Scientist: The target is a DUF2470 domain-containing protein from a Candidatus Kaiserbacteria bacterium, possibly just one domain: MEKAVLYKVKPGQWNTWKEWCTEINTTLREEAILTLEEEQVLHELALGFSLGDDQYVIGFMQGECLPANTAHEINQKHRNMREQCLEKIDYAETLYNIQR

The starting antibody Fv is: VH: EVKLHQSGAELVNPGASVKISCKAPGYDITSFRVEWVKQRPGHGLEWIGEISLKYDTINYNEKFKDKATFTADTSSNTAYMQLSSLTSDDSAVYYCAKSDPEYWGQGTTVTVSS VL: DIELTQSPSSMYASLGERVTITCKASQDVEEYLNWFQQKPGKSPKTLIYHASRLQDGVPSRFSGSGSGQDYSLIISSLEFEDMGIYYCLQLGVYPSTFGGGTKLELK

Co-folded model of the target and the binder:
Amino acid sequence: MEKAVLYKVKPGQWNTWKEWCTEINTTLREEAILTLEEEQVLHELALGFSLGDDQYVIGFMQGECLPANTAHEINQKHRNMREQCLEKIDYAETLYNIQR
Amino acid sequence: EVKLHQSGAELVNPGASVKISCKAPGYDITSFRVEWVKQRPGHGLEWIGEISLKYDTINYNEKFKDKATFTADTSSNTAYMQLSSLTSDDSAVYYCAKSDPEYWGQGTTVTVSS
Amino acid sequence: DIELTQSPSSMYASLGERVTITCKASQDVEEYLNWFQQKPGKSPKTLIYHASRLQDGVPSRFSGSGSGQDYSLIISSLEFEDMGIYYCLQLGVYPSTFGGGTKLELK
């Protein structure tokens, strides 16, 4: 399955969100990969873009996408950072999905 | 059909402990999460918690943290839940369930005598 | 803890009828919501996982939908074997929690 969510970045939170994403992608990368294995997520990415004066994020996951295990501090912090920095706007609908 | 096998019914005295076993024939217990659930009339279903051997984690519902203890024995491919200091409120049917896919055990009835 | 409110708490339906059962969560559970059936004296049987995914071996007349806080289980054409109690279960926020159940009876 695939799952994509559109978020709007809350006022003043863009740099805070980017710093968290950098932590995930650097100092926490190995830990993050282990949580993806546990969740059976094959591919996860977060994309950012600007529209006017506002910042937006697309969160994407592909795989079985099992629930996160909150015994892991990285998963707790990730949830807390999303709540602090992002406002959920809408879910994406799959129009087609083609893989080689 | 029932994919998980639990130990049989228990009749126990107040203040005692009971240990419920849960096996998943054909599955390696280290490959999935084992969840424990309590069911009784008037209180619905309650999640007790889960254990993951692969990632060495246990999550207890705070309500049950002083009541339930999860263990497992990989050599016998068996998960266990021990309930301690039993009272009449602990009389219920207890289920184990596995993740990925989600399958349930047949339930274990625990009756705490007065 | 997340409260799951199922509606209706009980209902009667005829064979062949379309049945809809709803589950409302007190917070967003991010589609980590399962539906399961329990018949009297029997163990639960999971029907739907991750809000809309049909579990292997479950008849295709069962489907699930929803997002955020609002979820539905649909039986497209009721069969006699579908009598029992249906529950929703959220797995998105610890502790996991259950709906109060919906008792489905033949009219």

How does it sit?

Colleague: All structures and binding effects here are computed, not measured. Numbering runs sequentially along each chain; I label antibody residues heavy or light, and the rest are the target's. The heavy chain meets the target loop around Pro67 and Asn69, plus helical Glu38. The light chain shares that loop, packs against strand residues Met1, Lys3 and Tyr91, and forms salt bridges with Arg79, Arg82 and Lys88.

Scientist: Each round is compared with the baseline, the leading design so far. Is glutamate in place of light Asp28, which salt-bridges to Lys88, an improvement or a regression?

Colleague: A predicted regression, with no reliable pose. The charge is unchanged, so the extra length may suit Lys88 poorly.

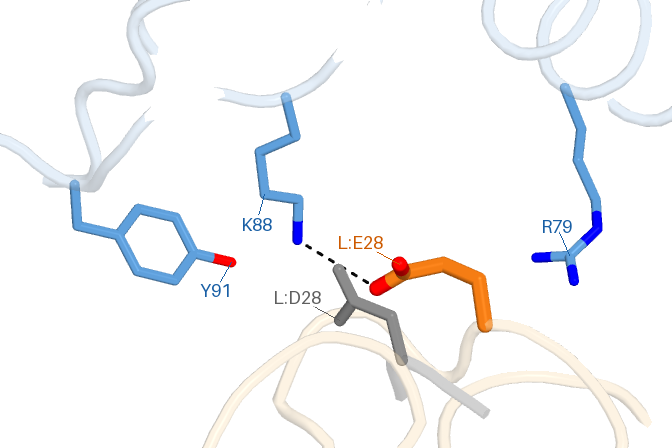
Glutamate in place of light Asp28 near Lys88, with the old side chain gray, the new one orange and target residues blue. In every panel, a dashed line is a polar contact in that particular model; the text follows the consensus of the predictions, so the two can differ.

Scientist: Light Glu30 salt-bridges to Arg79 and Arg82, and its backbone hydrogen-bonds to Lys3. Does tryptophan there strengthen or weaken binding?

Colleague: Neither; predicted binding stays about the same. The backbone bond survives, and packing against Tyr7 and Lys88 may offset losing the salt bridges and heavy Arg33's bond to Pro67. We keep glutamate.

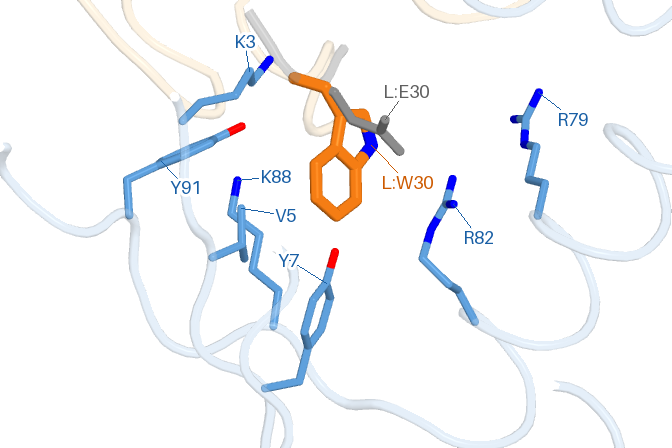
Tryptophan in place of light Glu30, with Lys3, Tyr7, Arg79, Arg82 and Lys88.

Scientist: Can I order tyrosine in place of that same light Glu30 without worrying about losing binding?

Colleague: No, predicted binding drops sharply, and the pose is uncertain. Tryptophan also removes the charge, so perhaps tyrosine fails to supply the compensating packing.

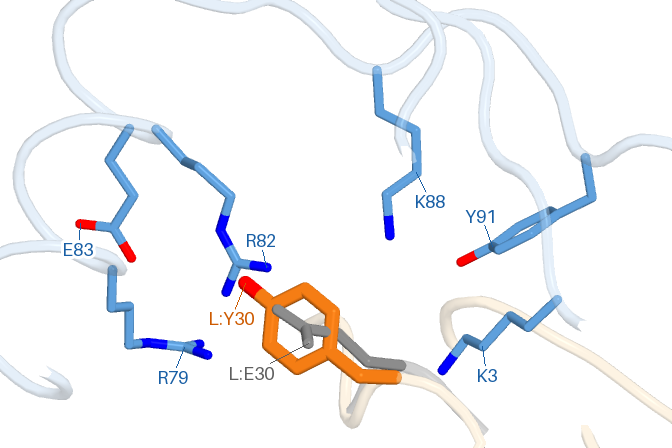
Tyrosine in place of light Glu30, overlaid on the baseline pose near Lys3, Arg79 and Arg82.

Scientist: Light Arg53, in CDR-L2, packs against Met1. Where does phenylalanine there land relative to the baseline?

Colleague: Far below it in the predictions, without a dependable pose. A rigid ring may fit worse than flexible, charged arginine, with acidic Glu64 nearby.

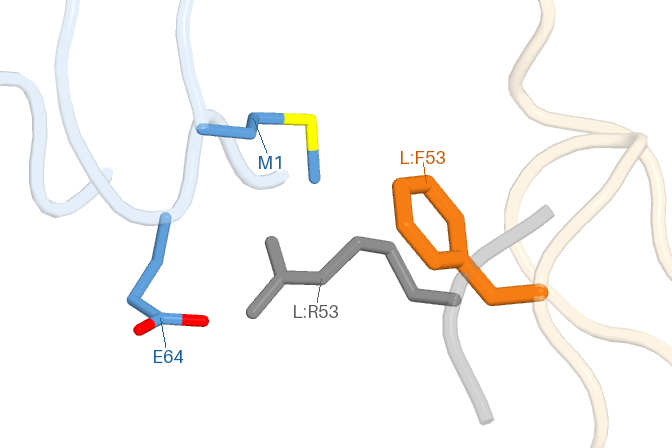
Phenylalanine in place of light Arg53, with Met1 and Glu64.

Scientist: Heavy Lys54, in CDR-H2, only grazes Glu37. Is tyrosine there an improvement or a regression?

Colleague: A large predicted regression, with no trustworthy placement. Lysine's charge may complement this acidic helix even with little direct contact.

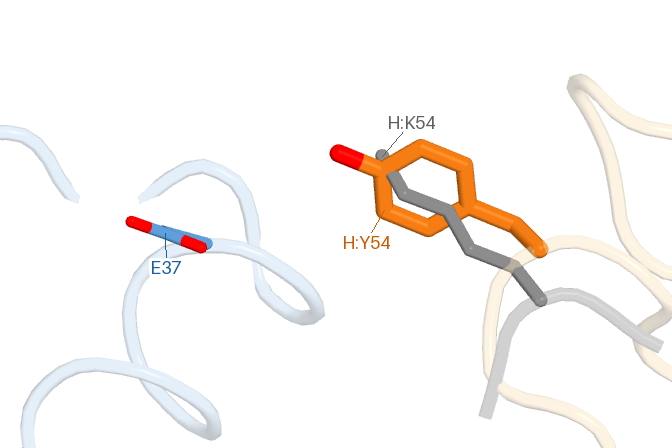
Tyrosine in place of heavy Lys54, with Glu37.

Scientist: Light Val93, in CDR-L3, just brushes Arg79. Does isoleucine strengthen or weaken binding?

Colleague: Neither, as modelled. Isoleucine does pack against Arg79, but that small addition apparently buys little, so valine stays.

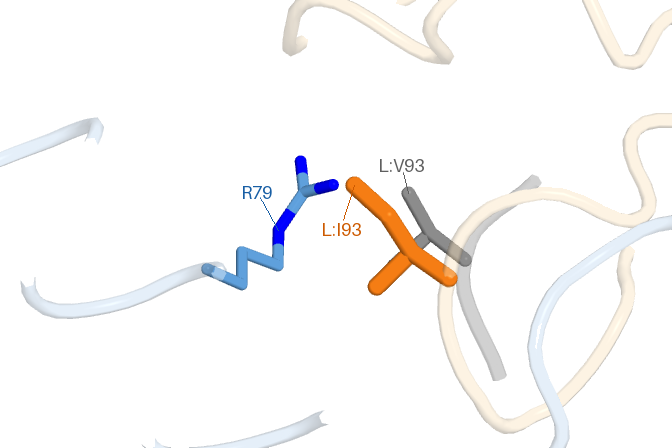
Isoleucine in place of light Val93, with Arg79.

Scientist: Heavy Asn59 hydrogen-bonds to Asn69. Is histidine there safe to order?

Colleague: No, binding is expected to drop, and the pose is unresolved. Histidine can hydrogen-bond too, but its ring may not reproduce the smaller amide's geometry.

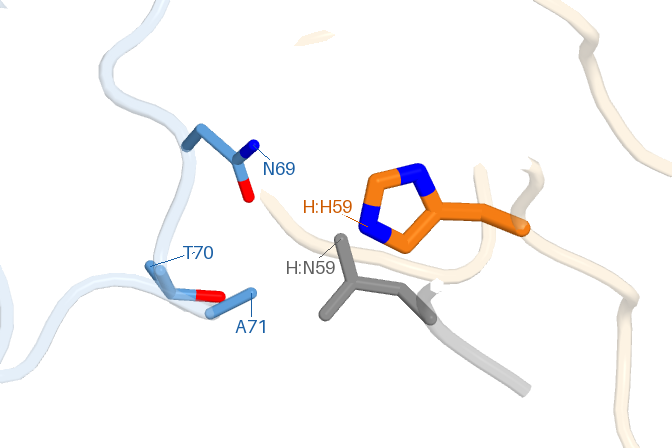
Histidine in place of heavy Asn59, with Asn69, Thr70 and Ala71.

Scientist: Heavy Glu50 makes only glancing contact with Asn69. Where does histidine there land?

Colleague: Far below the baseline, by prediction, with no settled pose. So faint a contact doesn't explain that; glutamate might help organize neighboring antibody side chains.

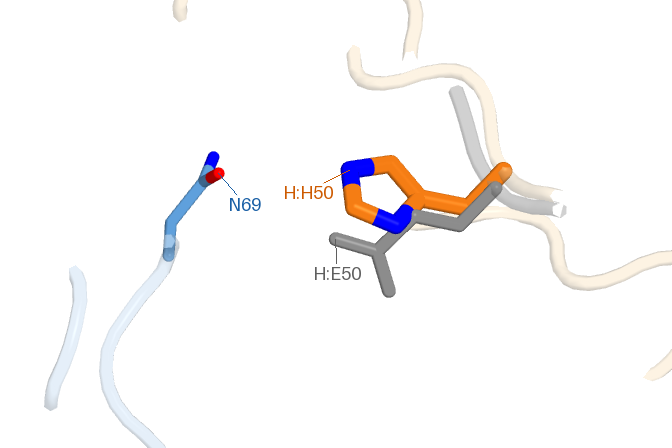
Histidine in place of heavy Glu50, overlaid on the baseline pose beside Asn69.

Scientist: Heavy Arg33, in CDR-H1, hydrogen-bonds to Pro67's backbone. Is alanine a step forward or back?

Colleague: A long step back in predicted binding, leaving the pose in doubt. The light Trp30 variant tolerates losing that bond, so arginine's bulk and charge probably matter too.

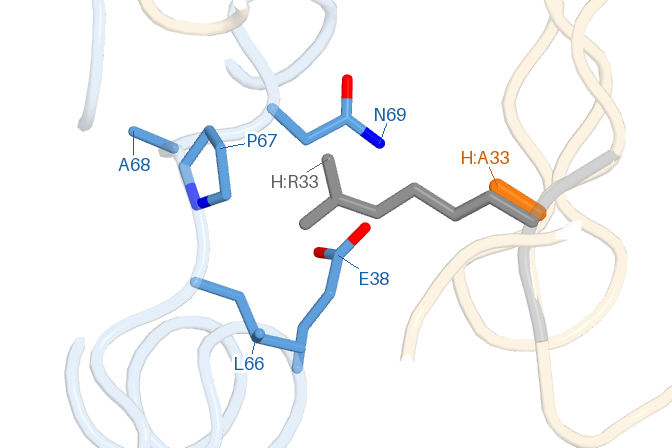
Alanine in place of heavy Arg33, overlaid on the baseline pose near Glu38, Pro67 and Asn69.

Scientist: Heavy Asp100, in CDR-H3, packs against Leu66. Does glycine strengthen or weaken binding?

Colleague: It's predicted to strengthen it greatly, and becomes the baseline. The glycine backbone hydrogen-bonds to Gln40. Heavy Arg33 now packs against Glu38, heavy Ser52 hydrogen-bonds to Glu38, and heavy Tyr55 reaches Leu34. Removing a charged group beside hydrophobic Leu66 plausibly lets the heavy chain settle against the helix.

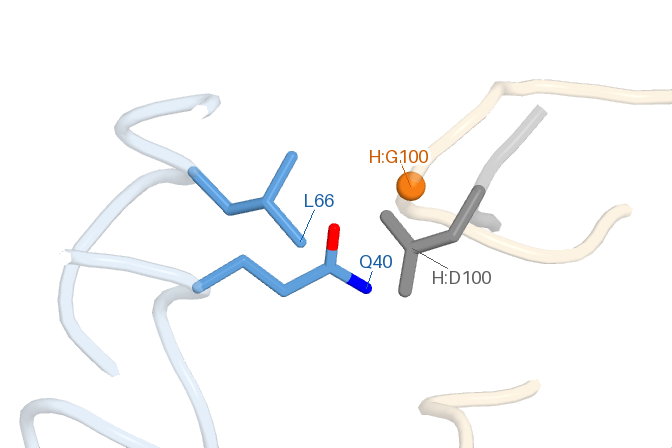
Glycine in place of heavy Asp100, with Gln40 and Leu66.

Scientist: Heavy Thr57 hydrogen-bonds to Asn69 and packs against Ala71. Can I order isoleucine there without losing binding?

Colleague: No, expect a steep drop. Isoleucine packs against Glu38 instead. Heavy Tyr55 trades Leu34 for packing and a backbone bond at Glu37, while heavy Arg33 and heavy Ser52 lose Glu38. Without threonine's hydroxyl holding Asn69, the loop seems to slip.

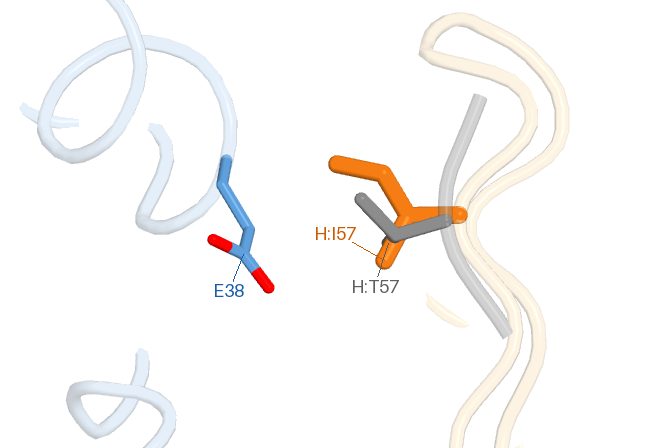
Isoleucine in place of heavy Thr57 near Glu38, with the old binder overlaid on the new pose.

Scientist: Heavy Leu53, in CDR-H2, has no steady target contact. Where does proline there land?

Colleague: Above the baseline in predicted binding, so it carries forward. Proline has no steady contact either. Heavy Tyr55 shifts from Leu34 to Glu37, and light Leu91 loosens from Pro67. The contacts don't explain the gain, though proline may stiffen the loop in a useful shape.

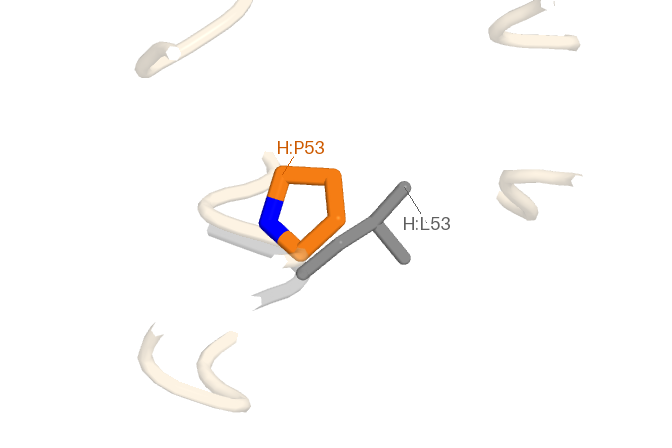
Proline in place of heavy Leu53, with no target residue close enough to draw.

Scientist: Heavy Tyr55 now packs against Glu37 and Glu38. Is phenylalanine an improvement or a regression?

Colleague: Neither; it's predicted to perform on par. It packs against Leu34, Glu38 and His72, suggesting the ring matters more than the hydroxyl. Tyrosine stays.

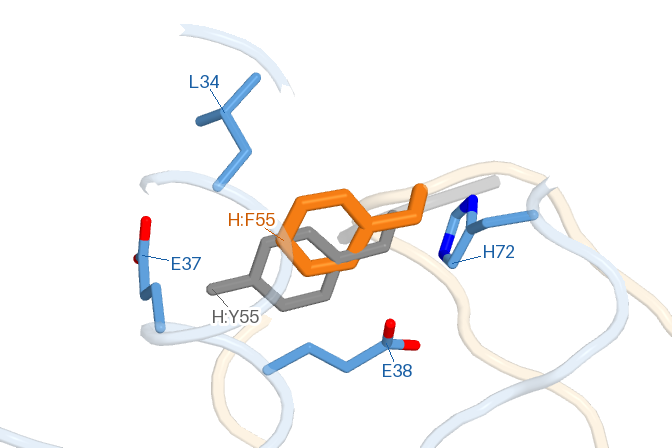
Phenylalanine in place of heavy Tyr55, with Leu34, Glu37, Glu38 and His72.

Scientist: Light Glu31 now salt-bridges to Lys88, and both packs against and hydrogen-bonds to Tyr91. Does valine strengthen or weaken binding?

Colleague: It's predicted to weaken it. Valine packs against Lys3, which gains a hydrogen bond from light Tyr32 but loses light His50. That apparently can't replace the carboxylate's polar contacts.

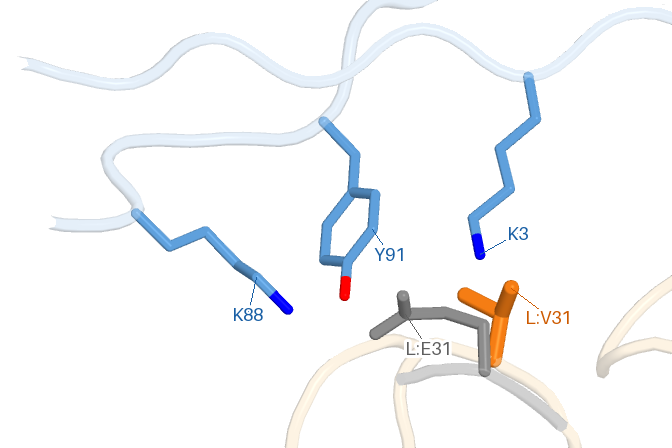
Valine in place of light Glu31, with Lys3, Lys88 and Tyr91.

Scientist: Light Leu91, in CDR-L3, now only skims Pro67. Could I safely order tryptophan there?

Colleague: No, modelled binding falls a long way. Tryptophan packs against Leu66 and Pro67, heavy Arg33 moves from Glu38 to Leu66, and light Tyr32 bonds to Cys65's backbone. But heavy Gly100's bond to Gln40 and light Glu31's bond to Tyr91 disappear. The large ring probably wedges the interface out of position.

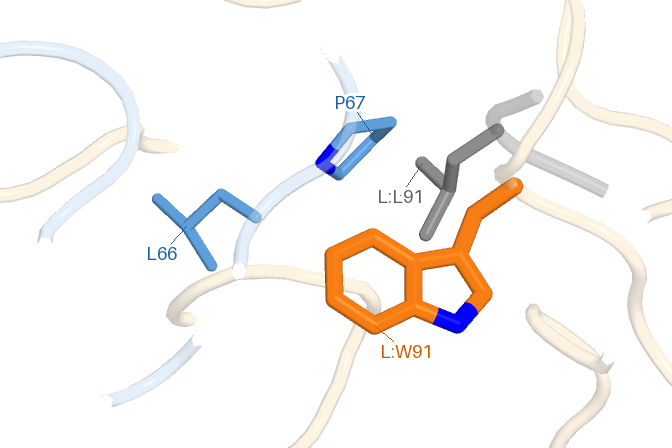
Tryptophan in place of light Leu91, with Leu66 and Pro67.

Scientist: Heavy Ser99, in CDR-H3, packs against Leu66. Where does methionine there land?

Colleague: Above the baseline, by prediction, and we keep it. Methionine packs against Pro67, where a flexible, nonpolar chain likely suits the hydrophobic surface better than a short, polar one.

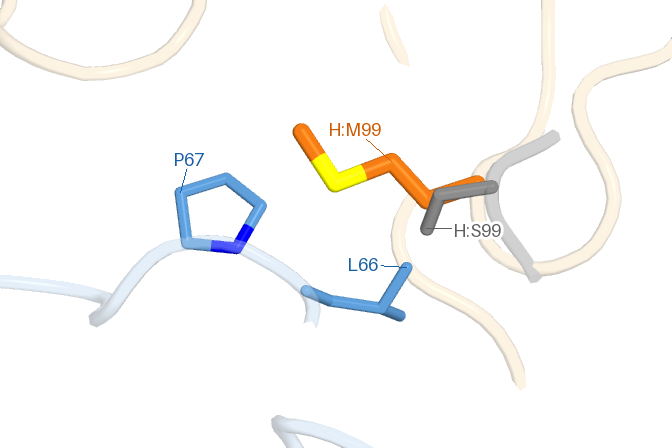
Methionine in place of heavy Ser99, with Leu66 and Pro67.

Scientist: Which design comes out best overall?

Colleague: The one with glycine in place of heavy Asp100, proline in place of heavy Leu53 and methionine in place of heavy Ser99. It's predicted to bind far better than the start, with a confidently modelled interface.

Its sequence is: VH: EVKLHQSGAELVNPGASVKISCKAPGYDITSFRVEWVKQRPGHGLEWIGEISPKYDTINYNEKFKDKATFTADTSSNTAYMQLSSLTSDDSAVYYCAKMGPEYWGQGTTVTVSS VL: DIELTQSPSSMYASLGERVTITCKASQDVEEYLNWFQQKPGKSPKTLIYHASRLQDGVPSRFSGSGSGQDYSLIISSLEFEDMGIYYCLQLGVYPSTFGGGTKLELK

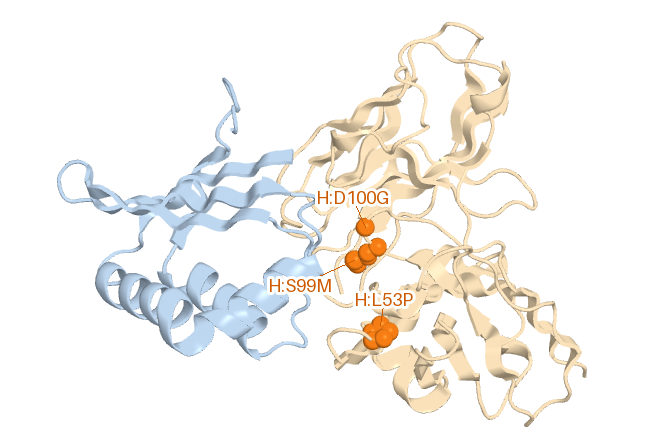
The final complex, with the target pale blue, the binder pale orange and side chains changed from the start as orange spheres.

Scientist: So what does this target want from a binder?

Colleague: Around Leu66 and Pro67, the predictions favor nonpolar packing without crowding: heavy Met99, light Tyr32 and light Leu91, with heavy Gly100 offering its backbone to Gln40. Asn69 favors small hydrogen-bonding partners, heavy Thr57 and heavy Asn59, and heavy Arg33 links that loop to Glu38. The acidic helix suits heavy Ser52, positively charged heavy Lys54 and an aromatic ring at heavy 55, with heavy Pro53 perhaps shaping their loop. The basic patch of Lys3, Arg82 and Lys88 favors acids at light 28, 30 and 31, though light 30 tolerates tryptophan.

The predictions argue against lengthening light Asp28, making heavy Thr57 or light Glu31 hydrophobic, shrinking heavy Arg33 to alanine, and putting tyrosine at light 30 or tryptophan at light 91. They also discourage aromatic swaps at heavy Glu50, heavy Lys54, heavy Asn59 and light Arg53, even where the existing contact looks faint.